User: My target is an MsrB domain-containing protein from Pentapetalae, possibly just one domain of it, and my binder is a nanobody.

Target: MVLSVGHTPPPYDKFYEEGVYSCAGCATPLYKSTAKFNSGCGWPAFFEGLPGAINRHADPDGMRVEITCAACGGHLGHVFKGEGFRTPTDERHCVNSVSLKFTPAN

Starting nanobody: QLQLVESGGGLVQAGGSMRLSCAASGSSDSKVVGWHRQAPGKQRELVAAIVNDLAVYDDSVKGRFTISRDNTKNTVYLQMNSLKVEDTAVYYCARYEIGNRLRVYWGQGTQVTVSS

Folding the sequences together gives this model.
Amino acid sequence: MVLSVGHTPPPYDKFYEEGVYSCAGCATPLYKSTAKFNSGCGWPAFFEGLPGAINRHADPDGMRVEITCAACGGHLGHVFKGEGFRTPTDERHCVNSVSLKFTPAN
Amino acid sequence: QLQLVESGGGLVQAGGSMRLSCAASGSSDSKVVGWHRQAPGKQRELVAAIVNDLAVYDDSVKGRFTISRDNTKNTVYLQMNSLKVEDTAVYYCARYEIGNRLRVYWGQGTQVTVSS
């Protein structure tokens, strides 16, 4: 299900402040801002999570790989590999902004 | 297993300062450590964290709280200045251990009560 219930928080797609993105459900740190990149796809995209923070599950149809918070199991979105992005991993964690809460550096 | 022991909480007047400590017993090389808090009737929230070498702070505490760590003592600190009544909560330290899967270790919590 890609539709939000009720209000959608501001998208992080065009947000590039230094800090950490945490799970909205359990507050576990998931992504550093330095792993965020512009994928052009309209959703916040990360080329990697913090070590151990992201679990992966093949969808039942085998077409996509779901990513979840390793601490609480909360749904984050999907990861795609091999799309040709010039990033260290050539992976795109396509994450729903509603699943994240940003905590700024400073 | 890794055990976390918080200390330093208690009662303080608004405008005051307090330092929380979180000592780990056992071997730990956590790159991600943090402090969370939970006020009555509210969801537990991240207050501050060190993620690798990057310190992050919730907007409600930025400029007033400082997270730090001393790796030789395996201890993480939260220095809290200019305390407000709204900072009243149980504070939990957390360590996020890397492995085949993430393990999150929590302290038992320490009460911080800020009176006006």

Where is the site?

Advisor: The nanobody's CDR2 lies against the target strands carrying V20 and T103, while CDR3 meets the target loops around P29, P51 and A70. Numbering is sequential along each chain, with no antibody scheme. Every structure and binding effect here is a model's plausible estimate, and none is a measurement.

User: How does V104→A stack up against the starting sequence?

Advisor: It is predicted to fall behind. V104 in CDR3 only grazes target A71. Alanine makes no lasting contact, and binder L102 loses target A70, so the valine may help position the loop. The start remains the parent sequence, the best so far, on which the next mutant is built.

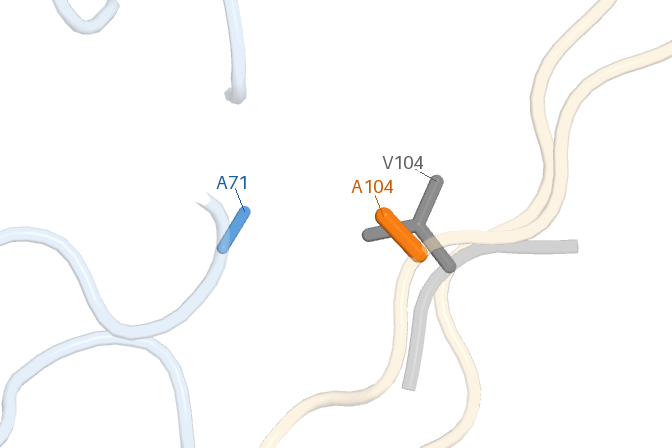
V104→A near target A71, with the old side chain gray, the new one orange and target residues blue. These views use one predicted model apiece and draw its polar contacts as dashes; some don't hold up in repeat predictions, and the text doesn't count them.

User: Is the I98→Y mutant a stronger binder?

Advisor: Yes, it is predicted to be far stronger. I98 in CDR3 rests on target P51. Tyrosine keeps that contact, reaches target L50 and A53, and hydrogen-bonds to the backbone of target P29. Binder G99 also gains backbone hydrogen bonds with target P51 and G52. A broad ring with a polar tip seems well suited to bridging these loops. This becomes the parent sequence.

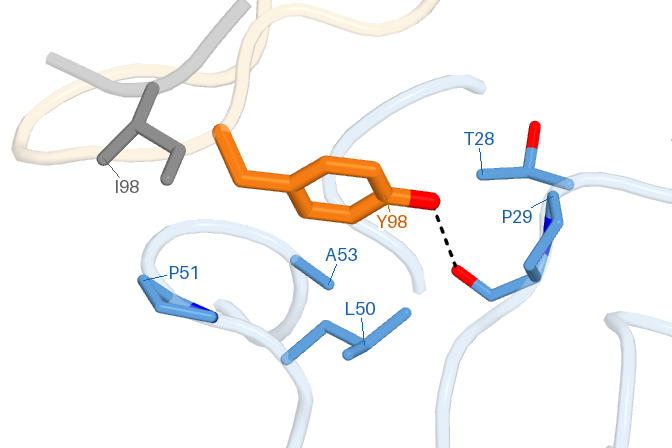
I98→Y among target P29, L50, P51 and A53.

User: Does Y96→D do anything to binding at all?

Advisor: Yes, it greatly weakens predicted binding. Y96 in CDR3 lies against target T28 and P29, and with aspartate the model finds no reliable placement for the nanobody. A short, charged side chain is probably poor cover for that largely nonpolar patch.

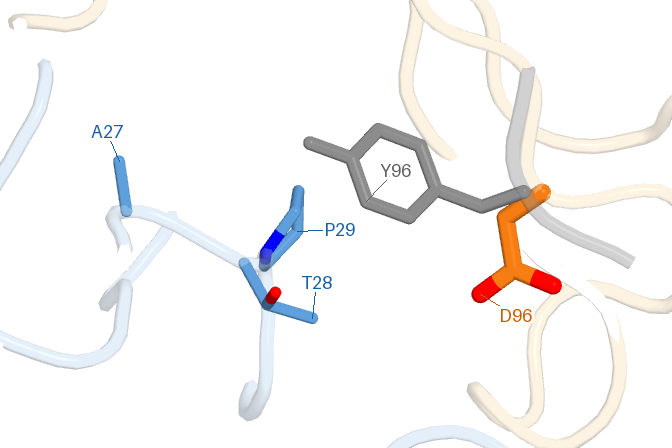
Y96→D laid onto the parent's pose, beside target A27, T28 and P29.

User: Evaluate L54→Y/Y98→L against the parent sequence.

Advisor: It is expected to underperform badly. In the parent, L54 in CDR2 touches target E18, G19 and A105, while binder Y98 bridges two loops. The mutant has no trustworthy pose. Leucine cannot supply tyrosine's hydrogen bond to target P29, but either substitution could be responsible.

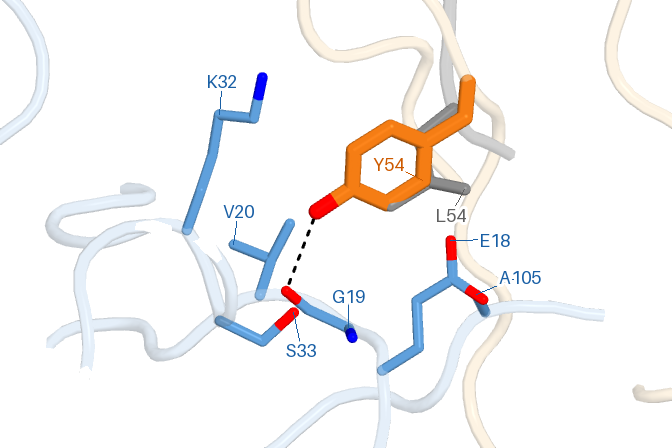
L54→Y with target E18, G19, K32 and A105.

User: Quick question: does G99→Y make it bind better?

Advisor: No, predicted binding stays about the same, and the parent is kept. This CDR3 position loses its backbone hydrogen bonds to target P51 and G52, and tyrosine finds no steady partner. Binder Y98 gains contact with target G52, which may compensate.

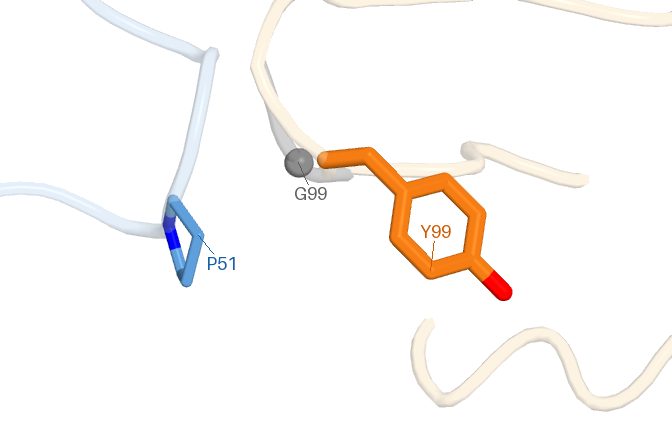
G99→Y beside target P51.

User: How does V56→N/G99→V stack up?

Advisor: Far behind the parent in the predictions, with no dependable pose. Binder G99 normally bonds to the target backbone, and V56 in CDR2 nestles among target G19, V20, T103, P104 and A105. Since position 99 tolerates tyrosine, a polar amide at 56 is the likelier problem, though this pair cannot establish that.

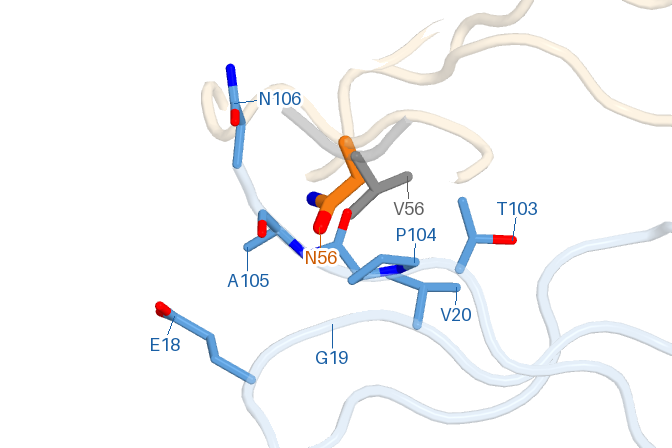
V56→N laid onto the parent's pose, among target G19, V20, T103 and P104.

User: Is L54→F/Y57→W a stronger binder?

Advisor: No, it is modelled as weaker. In CDR2, F54 trades target E18 for K32, while W57 keeps tyrosine's backbone hydrogen bond with target P104 and its contact with N106. Binder V51 loses target L50. The larger rings may shift CDR2, but their effects cannot be separated.

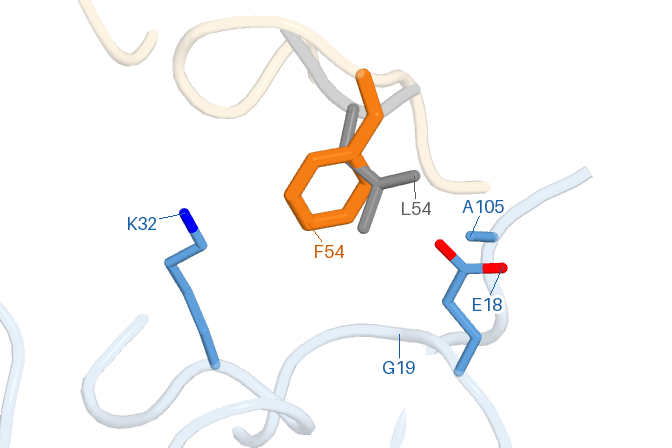
L54→F near target E18, G19, K32 and A105.

User: Does V56→I do anything to binding?

Advisor: Yes, it weakens computed binding. Isoleucine keeps target V20, T103 and P104 but loses G19 and A105. Binder Y57 also loses its backbone bond to target P104, and binder L46 and V51 lose target T103 and L50, respectively. One extra carbon seems enough to disturb a snug fit.

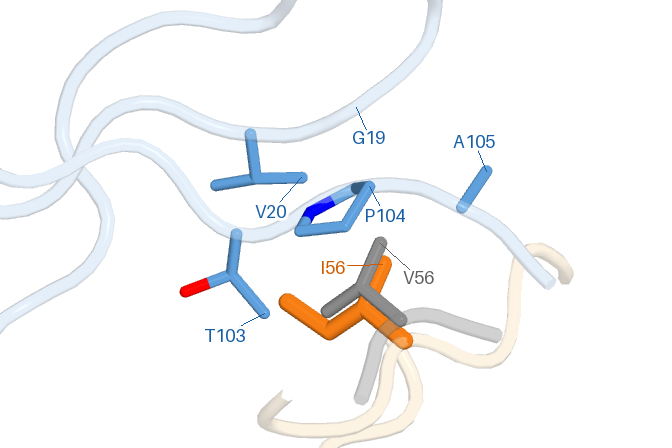
V56→I among target G19, V20, T103, P104 and A105.

User: Evaluate L54→F/Y96→H against the parent sequence.

Advisor: It is predicted to underperform by a wide margin. The substitutions alter both the CDR2 contact with target E18, G19 and A105 and the CDR3 contact with target T28 and P29. No convincing pose emerges, so contacts cannot show which matters more.

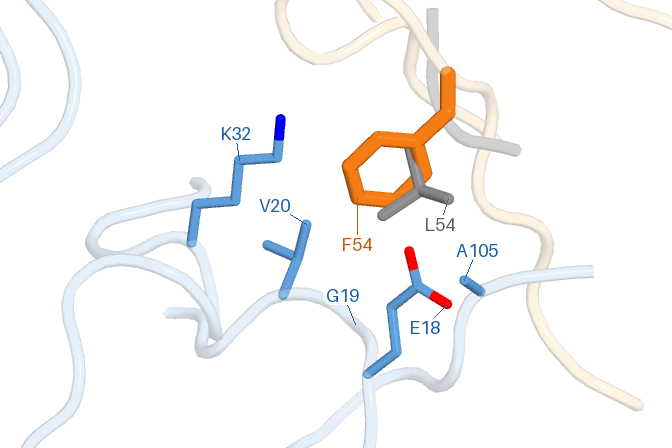
L54→F with target E18, G19, V20, K32 and A105.

User: Does Y57→H/Y96→H make it bind better?

Advisor: No, predicted binding is about the same, so the parent stays. Binder H57 keeps the backbone bond to target P104 but loses N106, and binder H96 still covers target T28 and P29. Framework D59 gains target P104, while binder Y98 loses its bond to target P29 and its contacts with L50 and A53. Histidine is thus tolerated at 96 here, suggesting that the previous mutant suffers from F54 or from the combination.

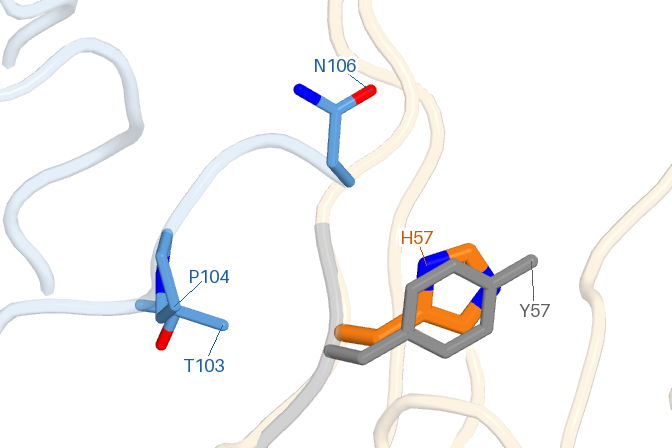
Y57→H beside target T103, P104 and N106.

User: How does V51→L/A55→I stack up?

Advisor: Ahead of the parent, as modelled. In CDR2, L51 keeps target V20 and exchanges K32 and L50 for P29. Binder A55 only brushes the target's end, whereas I55 rests against target N106 and forms a backbone hydrogen bond with it. Relative to the parent, binder L102 gains a backbone bond with target G52 and contact with A53, though binder V56 loses target G19. The larger aliphatic residues may seat CDR2 better, but neither earns the credit alone. Both enter the parent sequence.

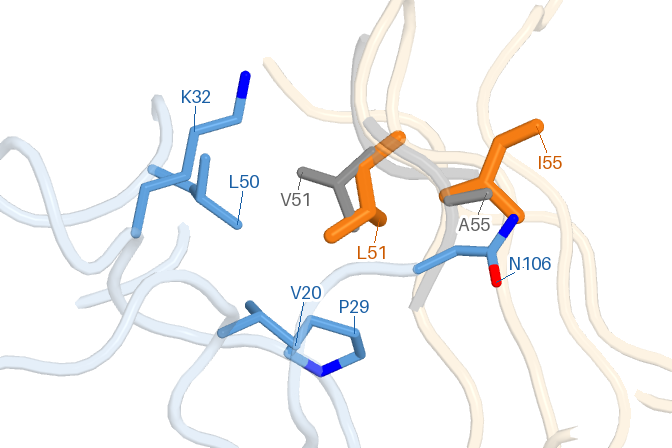
V51→L/A55→I with target V20, P29, K32, L50 and N106.

User: Is N100→H/L102→Y a stronger binder?

Advisor: No, it is predicted to be much weaker. In CDR3, N100 skims target G52 and H100 has no stable contact. Y102 still covers target A53, A70 and A71 but lacks leucine's backbone bond to G52. Binder Y98 and G99 also lose their bonds to target P29 and P51, respectively. CDR2 gains some contacts, but the added bulk plausibly unsettles CDR3.

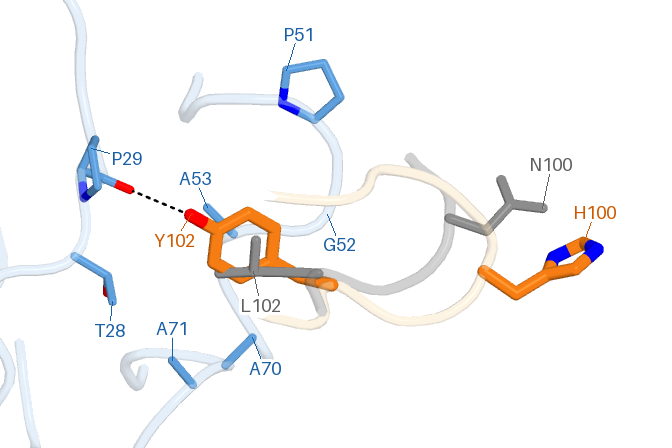
N100→H/L102→Y near target G52, A53, A70 and A71.

User: Does L51→V/V56→A change binding at all?

Advisor: Yes, it is expected to weaken it. Binder V51 returns to target V20, K32 and L50, while A56 holds only target T103, losing V20 and P104. Binder L102 loses target G52 and A53. Alanine probably underfills its site, although the reversion may contribute too.

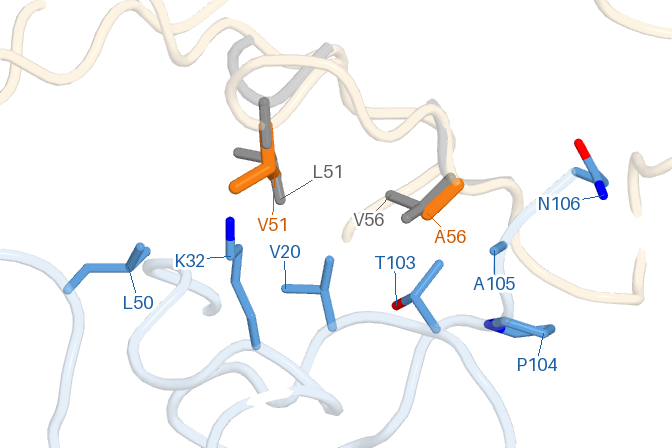
L51→V/V56→A with target V20, K32, L50, T103 and P104.

User: Evaluate V56→N alone against the parent sequence.

Advisor: It is predicted to underperform severely. Valine's packing against target V20, T103 and P104 gives way to an uncertain pose. Asparagine is similar in size, so the likely cost is burying a polar amide against nonpolar surface.

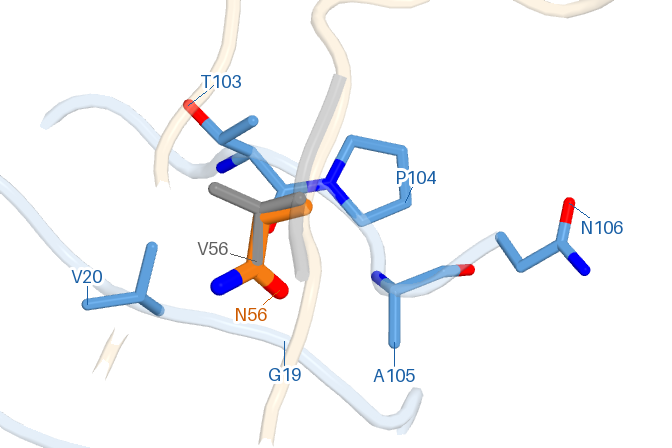
V56→N among target V20, T103 and P104.

User: Quick question: does R101→N improve binding?

Advisor: No, computed binding stays about the same, and R101 is kept. Either residue at this CDR3 position only grazes target G52, so the charge appears to matter little.

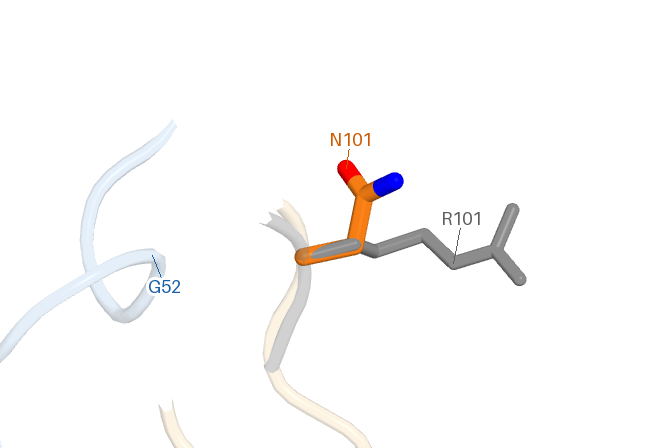
R101→N beside target G52.

User: How does I55→L/V56→W stack up?

Advisor: Far behind in predicted binding. The parent's I55 holds target N106 and its V56 fits against target V20, T103 and P104, but the mutant cannot be placed reliably. Tryptophan is probably too large where even isoleucine does harm, though L55 is not tested alone.

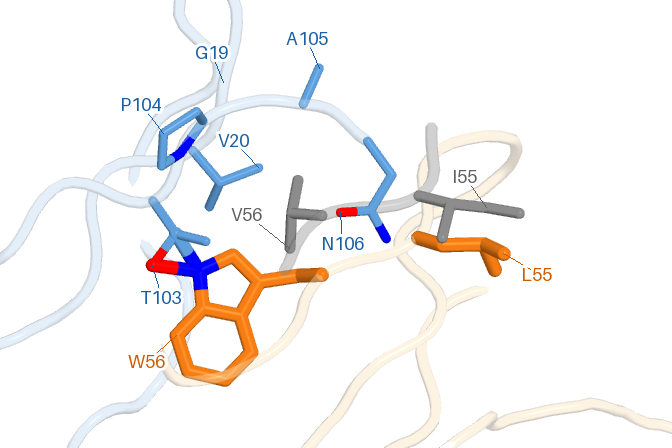
I55→L/V56→W with target V20, T103, P104 and N106.

User: Is N52→D a stronger binder?

Advisor: No, it is predicted to bind about as well, and N52 stays. This CDR2 asparagine hardly reaches target K32, whereas aspartate forms a salt bridge with it. The cost of stripping water from both charges may cancel the gain.

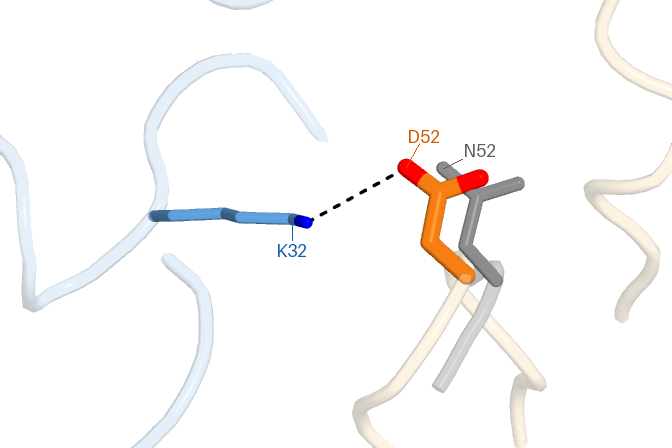
N52→D beside target K32.

User: Which design is best overall, and what does this target want?

Advisor: The best carries V51→L/A55→I/I98→Y. It is predicted to bind far better than the start, with a confidently modelled interface.

Its sequence: QLQLVESGGGLVQAGGSMRLSCAASGSSDSKVVGWHRQAPGKQRELVAAILNDLIVYDDSVKGRFTISRDNTKNTVYLQMNSLKVEDTAVYYCARYEYGNRLRVYWGQGTQVTVSS

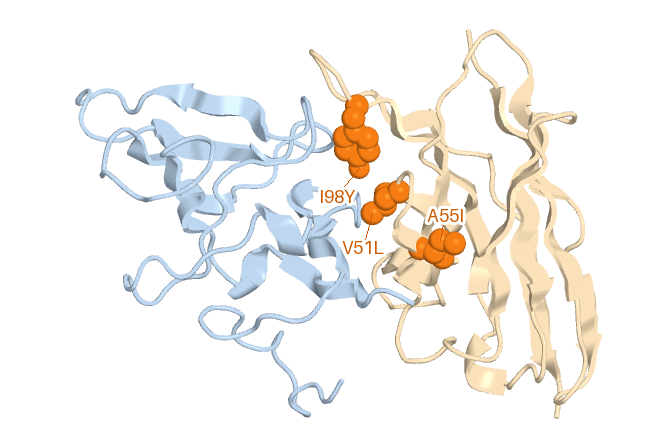
The final complex, with the target pale blue, the binder pale orange and side chains that differ from the start as orange spheres.

In CDR3, the predictions favor tyrosine at 98 to bridge the target's P29 and P51 loops, and a ring at 96 over target T28 and P29. Binder L102 extends the interface to target A70 and A71.

In CDR2, they favor valine at 56 against target V20, T103 and P104, supported by aliphatic L54 and the L51 and I55 pair. The backbones of binder residues 55 and 57 hydrogen-bond to the target's end. Binder positions 52, 99 and 101 accept the single substitutions tried, without benefit.

The predictions argue against polar or larger residues at 56, probably smaller ones too, and aspartate at 96. Aromatic residues at 54 and 102 also look unfavorable, though that evidence comes only from paired substitutions.